Antibody Fv variants against an HTH cro/C1-type domain-containing protein

The starting design was an antibody Fv that sat across helices and adjoining loops of its target, an HTH cro/C1-type domain-containing protein.

Target: MVREPLTQEQIQRGRTLGALLRRARADRTMVDVARDSGISVETLRKIEGGRIPTPAFFTIAAVAATLGLSLDDLLARTDDSLSPHRDVAV

Starting design: VH: QVQLVQSGAEVKKPGASVKVSCKASGYDSKFDNMNWMRQAPGQGLEWMGWIDLGNGKTTYADKFQGRVTFTLDTSISTAYMELSRLRSDDTAVYYCARGFSFTGQLFYWGQGTLVTVSS VL: DVVMTQSPLSLPVTLGQPASISCRSSQSLQNSPGTYFLHWYLQKPGQSPQLLIYLGKNRRSGVPDRFSGSGSGTDFTLKISRVEAEDVGVYYCMQTMQLPYTFGQGTKLEIK

Here is the predicted structure of the unmutated complex.
């Protein structure tokens, strides 16, 4: 658990990323996506819930590849997130 | 989870414009696009473009560039498609459909709006 | 534009028998690593299209498991293991690899 206070931008980015990945997962199960991504179901659950606001790069790259997402697009959409609207998605 | 309800059928003369509404009920996602398609009688589906539900930016298929405009009224969860300078070959059923912005599959479709263009 | 070619265009099938619909694209629909930007829809008579299969092989929630999608690159197949009366309609493939999004011409499935 991070002991330093997270900035509102870090919190919102994590929530946006998690909501995006959950939307992309759609009807696929966490078990299948986690397996295909080479991560635990628990790690995927935390990422989707926005509980890991700065997840490891290679973890996100693996999940994105499984879900058919370009990393460039993922970054652009999570950076493009507007703070007032982003507390919706988690 | 999402339902899309479109405005009713329209009959127009060549040269006129038509504006079709698509009202979403339930949850909206800023990671989705509102896509517009049309289907001429007895024909297949044709993609016209989208409006991004997260940022309002539009993308139009080249065939319709300059004749079609997509807009949003977020206060009433409604998307609009306006097609101008109508011709008889614009006679079709027009559909709105929500798709995931990143991979494009169209999860939810409106019921369709018949637009008939006749002199 | 990516051209999507379906075959057959008309598919009469006996109830309970399998059916297979082919979709070929003029360009690859695969991004490395193996995600296919190809989707299948069914338009039942008098209805809007409905999504069956997305990203090549993923079945939409509520779609019966007798429907399956397969293929890679430029060649894709929708299979129905046992055709039922409710499967009647026009099947479309659609690519979302690049703009404009394009559909196949449709395959009309009918019961003999």
């Amino acid at each position: 658990m991070v002991r330093e206070p997270l900035t509102q931008e870090q919190i919102q980015r994590g929530r946006t990323l998690g909501a995006l990945l959950r939307r992309a997962r759609a009807d696929r199960t966490m078990v299948d996506v986690a397996r295909d991504s080479g991560i635990s179901v628990e790690t995927l659950r935390k990422i989707e819930g926005g509980r890991i606001p700065t997840p490891a790069f290679f973890t996100i790259a693996a999940v994105a590849a499984t879900l058919g997402l370009s990393l460039d697009d993922l970054l652009a959409r999570t950076d493009d997130s507007l703070s007032p609207h982003r507390d919706v998605a988690v | 989870q999402v339902q899309l309800v479109q405005s009713g059928a329209e009959v127009k003369k060549p040269g006129a414009s038509v504006k079709v509404s698509c009202k979403a009920s339930g949850y909206d996602s800023k990671f989705d696009n509102m896509n517009w398609m049309r289907q001429a009688p007895g024909q297949g589906l044709e993609w016209m473009g989208w409006i991004d539900l997260g940022n309002g930016k539009t993308t139009y298929a080249d065939k319709f560039q300059g004749r079609v405009t997509f807009t949003l009224d977020t206060s009433i969860s409604t998307a609009y498609m306006e097609l101008s300078r109508l011709r008889s070959d614009d006679t079709a059923v027009y559909y709105c459909a929500r798709g995931f912005s990143f991979t494009g599959q169209l999860f939810y479709w409106g019921q369709g709006t018949l637009v008939t263009v006749s002199s | 534009d990516v051209v999507m070619t379906q075959s057959p265009l008309s598919l009469p099938v006996t109830l309970g028998q399998p059916a297979s619909i082919s979709c070929r694209s003029s360009q690859s629909l695969q991004n490395s690593p193996g995600t296919y930007f190809l989707h299948w829809y069914l338009q039942k008579p008098g209805q809007s299209p409905q999504l069956l299969i997305y990203l090549g092989k993923n079945r939409r929630s509520g779609v019966p498991d007798r429907f399956s999608g397969s293929g890679s690159g430029t060649d894709f197949t929708l299979k129905i293991s046992r055709v039922e009366a409710e499967d009647v309609g026009v099947y479309y493939c659609m690519q979302t690899m690049q703009l404009p999004y394009t559909f196949g011409q449709g395959t009309k499935l009918e019961i003999k």

All structures and binding effects here were computed, not measured, and could be mistaken. Numbering is sequential along each chain; binder residues carry VH or VL, and the rest are the target's.

VH Phe31 lay against target Thr16, Ala19, Leu20 and Arg23. VH Phe100 covered Arg23, Ala24 and Leu69, while VH Phe102 met Leu20, Leu69, Asp73, Leu74 and Arg77. VH Asp32 and VH Asp52 formed salt bridges with Arg23 and Arg77, respectively, and VH Phe107 rested on Arg23 and Ala26. Along the target's loops, VL Thr35 touched Gly68, VL Asn58 touched Arg28, and VL Ser61 made a backbone hydrogen bond to Asp27. Each step was compared with the baseline, the best design up to that point.

1. VH Phe31His + VH Asp52Glu was predicted to bind far worse than the starting design. The complex could not be placed reliably. A more polar ring against Leu20 or a longer acid at Arg77 might have been responsible, but the two effects could not be separated.

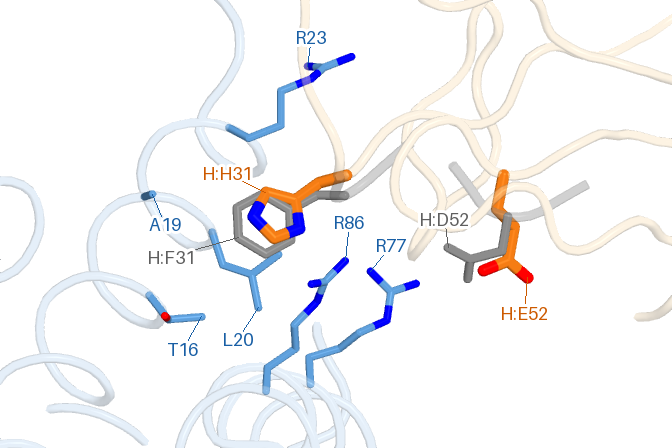
VH Phe31His + VH Asp52Glu near target Leu20, Arg23 and Arg77, with old side chains gray, new ones orange and target residues blue. These views use one predicted model apiece and draw its polar contacts as dashes; the discussion ignores those that don't recur across predictions.

2. For VH Ser29Ile + VL Tyr54Ile, the prediction was a steep drop in binding. The serine had only grazed Arg23, and the framework tyrosine the stretch from Arg25 to Arg28. No dependable pose emerged, and such light contacts did not explain so large a loss.

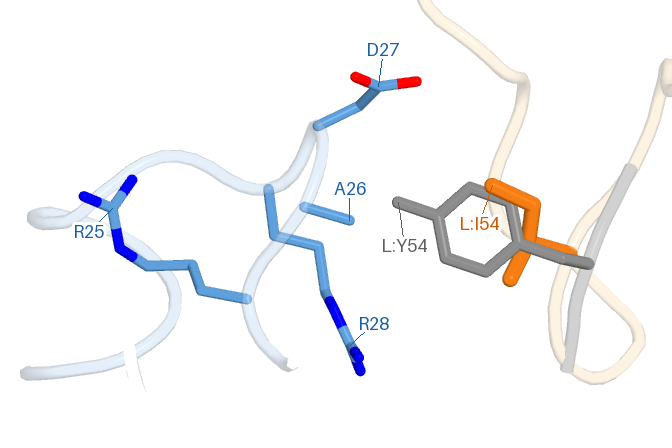
VL Tyr54Ile, overlaid on the earlier pose, beside target Arg25 through Arg28.

3. Under VH Asp52Trp, modelled affinity moved downward. The Arg77 salt bridge disappeared, the indole merely brushed Ser83, and the Fv shifted. A new bridge from VL Arg60 to Asp27 apparently could not compensate.

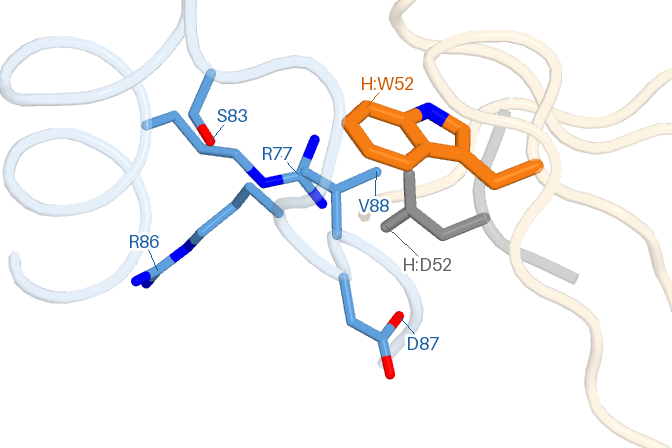
VH Asp52Trp with target Arg77, Ser83 and Arg86.

4. Swapping in VH Asp32Glu + VH Ser101Trp gave a much weaker predicted binder, with no trustworthy pose. The aspartate had paired with Arg23, while the serine had scarcely reached Arg77. Either the longer acid or the bulky indole could have disturbed the fit.

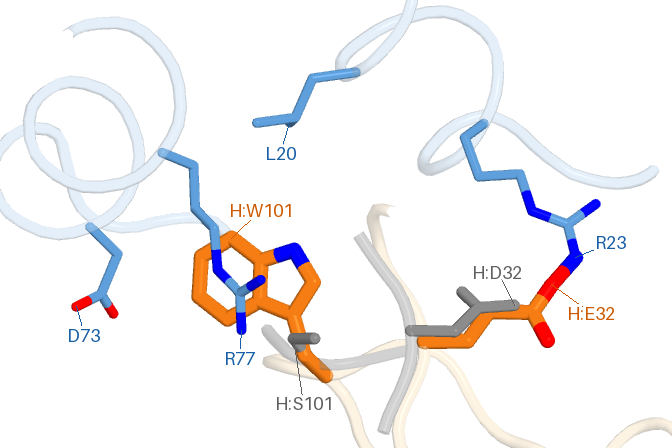
VH Asp32Glu + VH Ser101Trp among target Leu20, Arg23, Asp73 and Arg77.

5. With VH Asp32Glu alone in place, computed binding fell sharply and the pose was again uncertain. This substitution was therefore sufficient for a loss like that in step 4. Since the charge was conserved, the Arg23 bridge probably depended on aspartate's shorter reach.

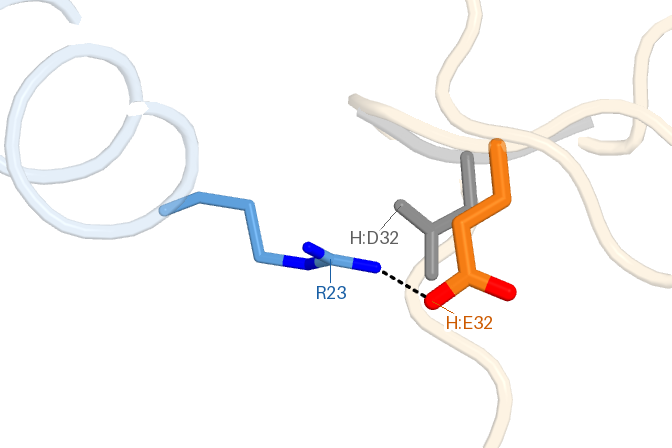
VH Asp32Glu beside target Arg23.

6. VH Phe107Glu + VL Asn58His was predicted to bind better and became the baseline. The glutamate exchanged packing on Arg23 and Ala26 for a salt bridge to Arg23. The histidine kept the contact with Arg28 and added a hydrogen bond, and VH Phe100 gained packing on Leu20. Polar partners plausibly suited both arginines, though neither substitution was tested alone.

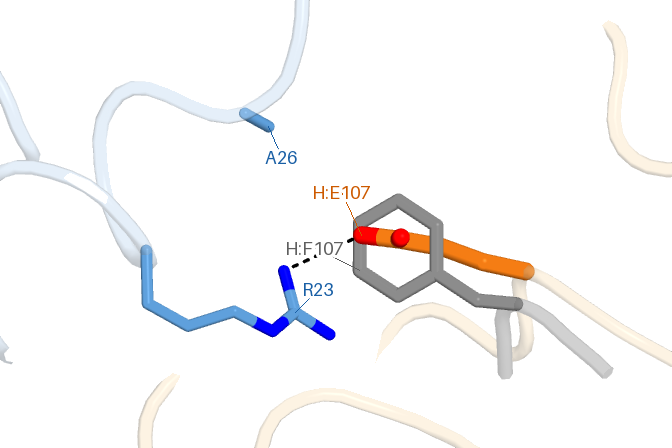
VH Phe107Glu with target Arg23 and Ala26.

7. The call for VH Asp32Trp + VH Phe102Asp was that predicted binding was far down. No reliable complex was obtained. The pair removed an acid from Arg23 and put a charge where a ring had covered Leu20 and Leu69, close to Asp73; both changes were plausibly costly.

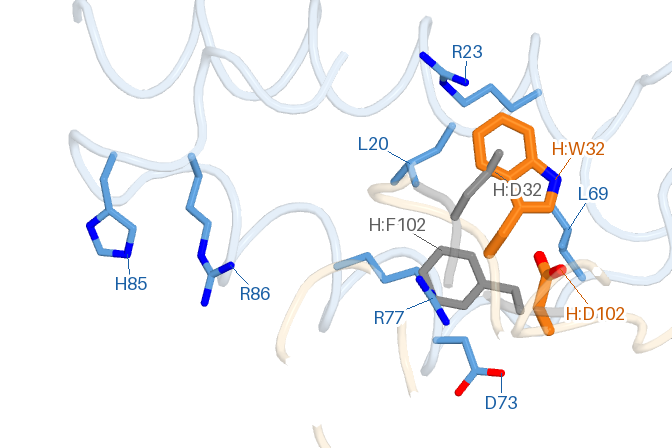
VH Asp32Trp + VH Phe102Asp near target Leu20, Arg23, Leu69 and Asp73.

8. Under VL Thr35Val + VL Ser61Asn, expected affinity moved upward, and both were carried forward. Valine lay against Gly68 as threonine had, and asparagine retained the packing and backbone hydrogen bond to Asp27. These unchanged contacts left the gain unexplained.

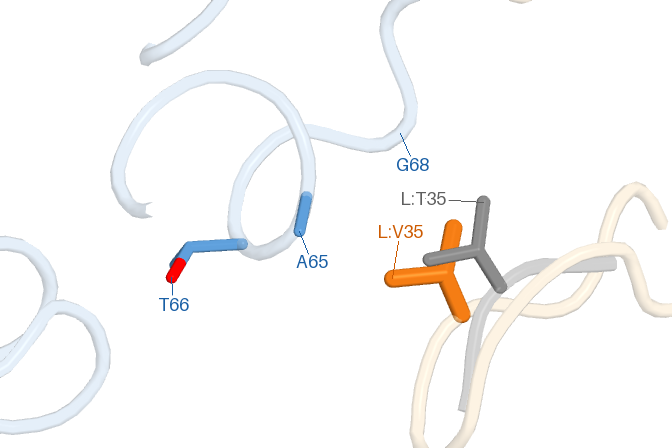
VL Thr35Val beside target Ala65, Thr66 and Gly68.

9. Introducing VH Phe100Asn + VL Val35Tyr left a far weaker predicted binder whose placement was unresolved. The phenylalanine had covered Leu20, Arg23, Ala24 and Leu69, a surface a small amide would probably fill poorly. The tyrosine may also have crowded Gly68, where valine had fitted.

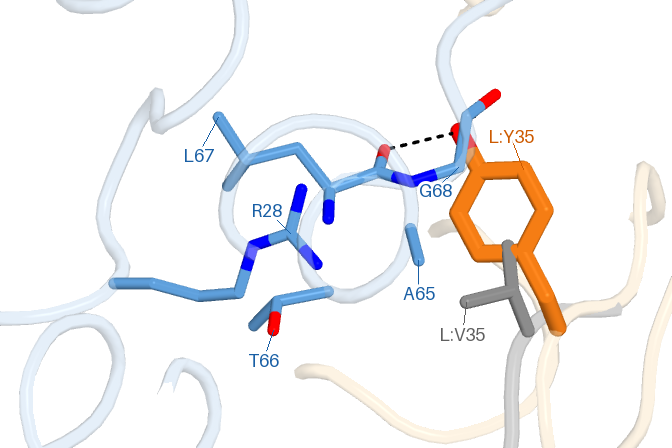
VL Val35Tyr with target Arg28 and Ala65 through Gly68.

10. With VH Ser101Leu in place, modelled binding rose, giving a new baseline. Like serine, leucine only skimmed Arg77. Elsewhere, however, VH Phe31 gained contact with Arg77, and VH Thr103 and VL Phe37 settled against Gly68. The benefit seemed indirect, perhaps through a change in how CDR-H3 sat.

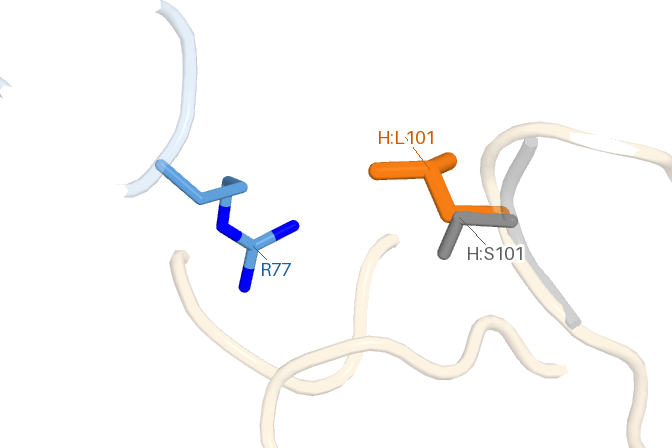
VH Ser101Leu beside target Arg77.

11. VH Asn55Gln + VH Leu101Glu was predicted to be roughly equivalent to the baseline and was not kept. Both old residues had been at the fringe of Arg77. The glutamine now hydrogen-bonded to Asp80, and the glutamate lay against Arg77 in a salt bridge. The hydrogen bond from VL Tyr54 also moved from the backbone of Asp27 to its side chain. The cost of stripping water from polar groups may have offset the new bonds.

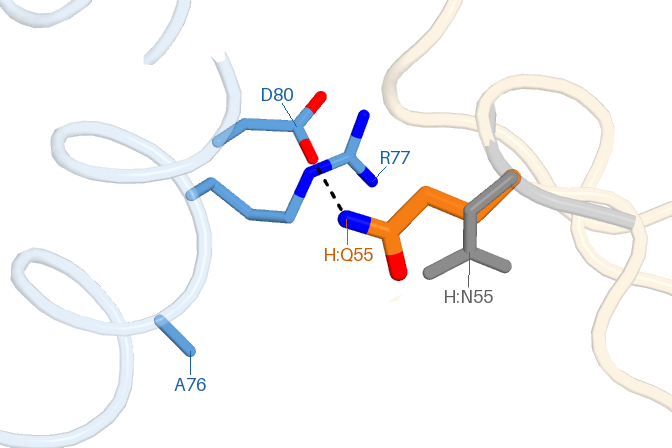
VH Asn55Gln with target Ala76, Arg77 and Asp80.

12. For VH Glu107Asp + VL His58Tyr, computed binding was about flat, and the baseline stood. Aspartate preserved the Arg23 bridge, tyrosine preserved the packing and hydrogen bond at Arg28, and VL Asn61 added a hydrogen bond to Asp27. Both positions appeared to tolerate a change of size when the chemistry was retained.

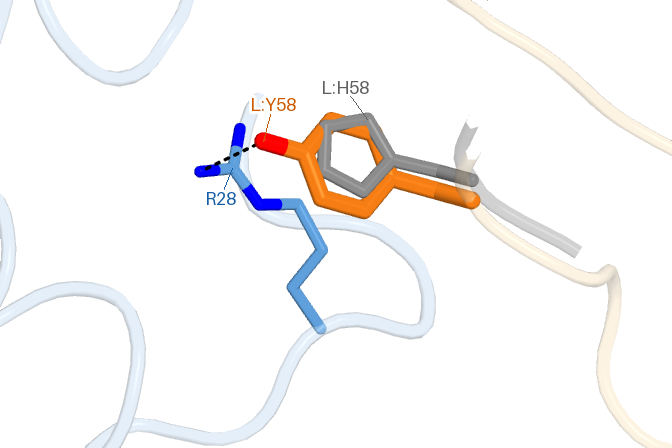
VL His58Tyr beside target Arg28.

13. Under VH Phe100Arg + VL Tyr54Arg, predicted affinity dropped steeply, and no credible pose remained. The phenylalanine had covered the Leu20 and Leu69 patch, while the tyrosine by now rested on Ala26 and bonded to the Asp27 backbone. New positive charges near Arg23 and Arg28 may have compounded the loss of the rings.

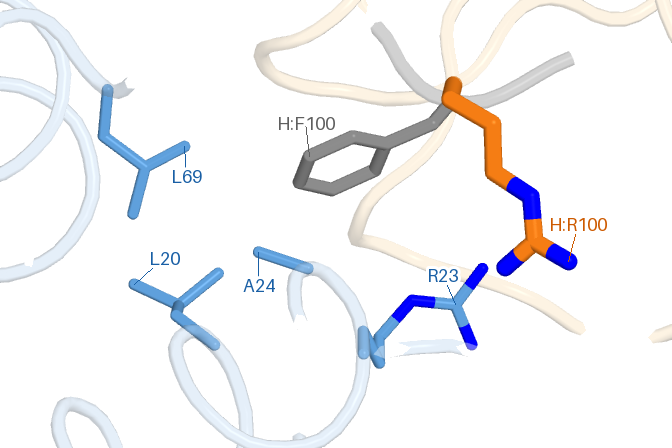
VH Phe100Arg among target Leu20, Arg23, Ala24 and Leu69.

14. Swapping in VH Asp32Ala + VL Tyr54Gly produced a much weaker computed binder of uncertain orientation. These truncations removed both a carboxylate serving Arg23 and the phenol serving Ala26 and Asp27, so their separate costs were unknown.

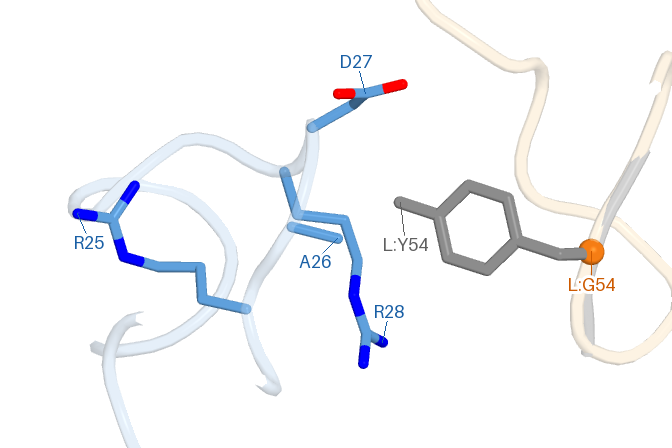
VL Tyr54Gly, overlaid on the earlier pose, near target Arg25 through Arg28.

15. With VH Phe31Val + VH Asp32Tyr in place, predicted binding fell heavily. Of the phenylalanine's broad footprint, valine retained only Leu20, and tyrosine hardly reached Arg23. The Fv shifted: VH Phe100 left Leu20 and Arg23, and VH Glu107 lost its bridge. VH Asp28 paired with Arg23 instead and VH Leu101 closed onto Arg77, evidently without making up the loss.

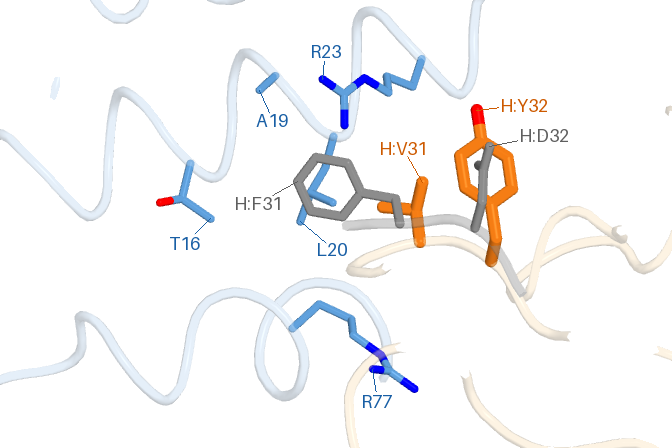
VH Phe31Val + VH Asp32Tyr with target Thr16, Ala19, Leu20, Arg23 and Arg77.

16. VL Val35Leu + VL Arg60Met was modelled as binding worse than the baseline. Leucine contacted Leu67 in place of Gly68, methionine gave up the arginine's salt bridge to Asp27, and VL Tyr54 came off Ala26. The lost charge pair was a plausible cause, but so was the larger aliphatic side chain.

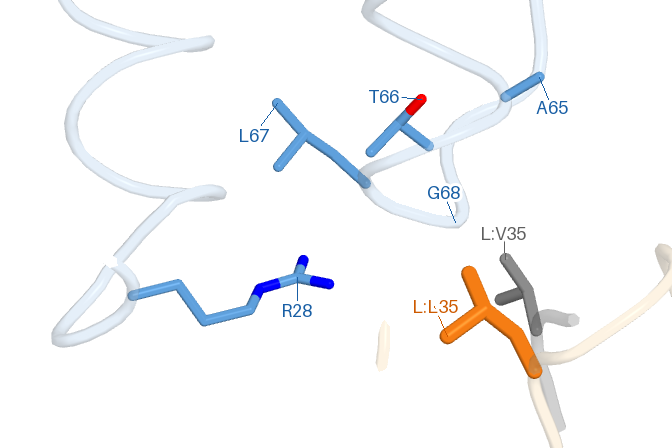
VL Val35Leu near target Arg28, Leu67 and Gly68.

17. The prediction for VH Gly54Tyr was essentially unchanged binding, so the baseline was retained. The ring lay against Arg77, which glycine had only just approached, but the extra packing brought no evident benefit.

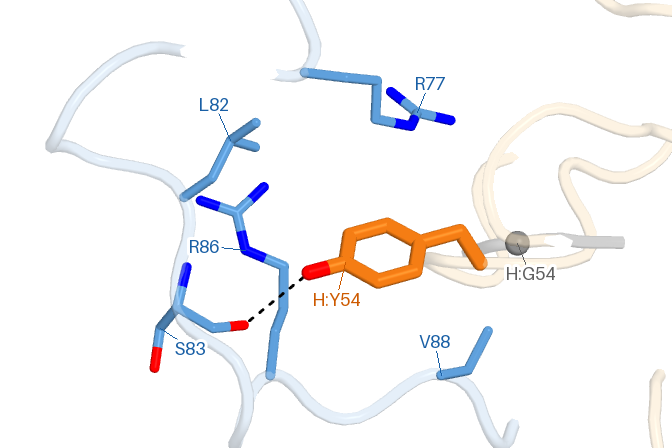
VH Gly54Tyr with target Arg77, Leu82 and Ser83.

18. Under VH Gly54Ser, expected affinity hardly moved, and glycine again stayed. Serine hydrogen-bonded to Arg77, while VL Phe37 lost contact with Gly68. Together with step 17, this suggested a permissive position.

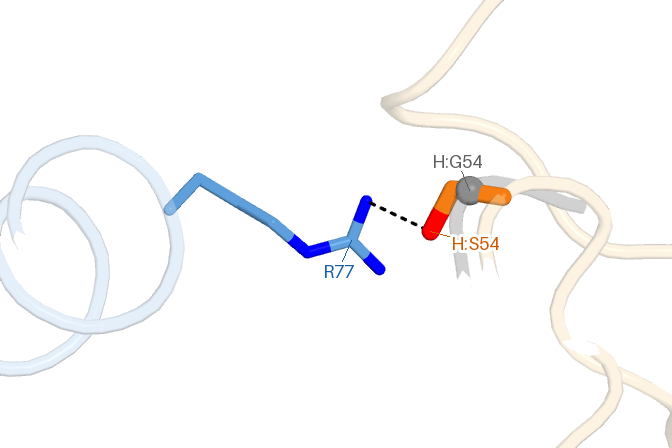
VH Gly54Ser beside target Arg77.

The best design overall came from step 10 and carried VH Ser101Leu + VH Phe107Glu + VL Thr35Val + VL Asn58His + VL Ser61Asn. It was predicted to bind far better than the start, with a confidently modelled interface.

Final design: VH: QVQLVQSGAEVKKPGASVKVSCKASGYDSKFDNMNWMRQAPGQGLEWMGWIDLGNGKTTYADKFQGRVTFTLDTSISTAYMELSRLRSDDTAVYYCARGFLFTGQLEYWGQGTLVTVSS VL: DVVMTQSPLSLPVTLGQPASISCRSSQSLQNSPGVYFLHWYLQKPGQSPQLLIYLGKHRRNGVPDRFSGSGSGTDFTLKISRVEAEDVGVYYCMQTMQLPYTFGQGTKLEIK

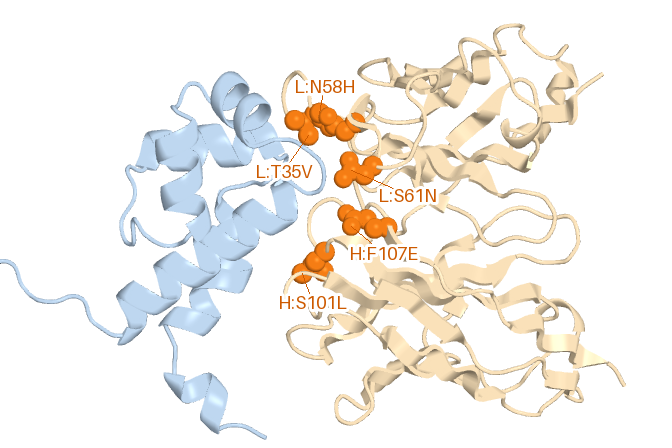
The whole final complex, with the target pale blue, the binder pale orange and side chains that differ from the start as orange spheres.

The predictions favored a hydrophobic center flanked by acids. Phenylalanines at VH 31, 100 and 102 covered the surface around target Leu20 and Leu69. Every variant replacing one fared far worse, although each also carried another substitution. The clearest evidence concerned VH Asp32 opposite Arg23, where even glutamate was disfavored, and VH Asp52 was likewise best left opposite Arg77. Either acid served at VH 107. Leucine was preferred to serine at VH 101, whereas extra contacts to Arg77 from VH 54 added no clear benefit.

Along the target's loops, the favored designs had a compact valine at VL 35 against Gly68, a hydrogen-bonding ring at VL 58 against Arg28, and VL Tyr54, VL Arg60 and VL Asn61 around Asp27, all judged from paired substitutions. The changes to avoid, on these predictions, were making the central rings smaller or more polar, altering VH Asp32 or VH Asp52, and stripping Asp27 of its partners.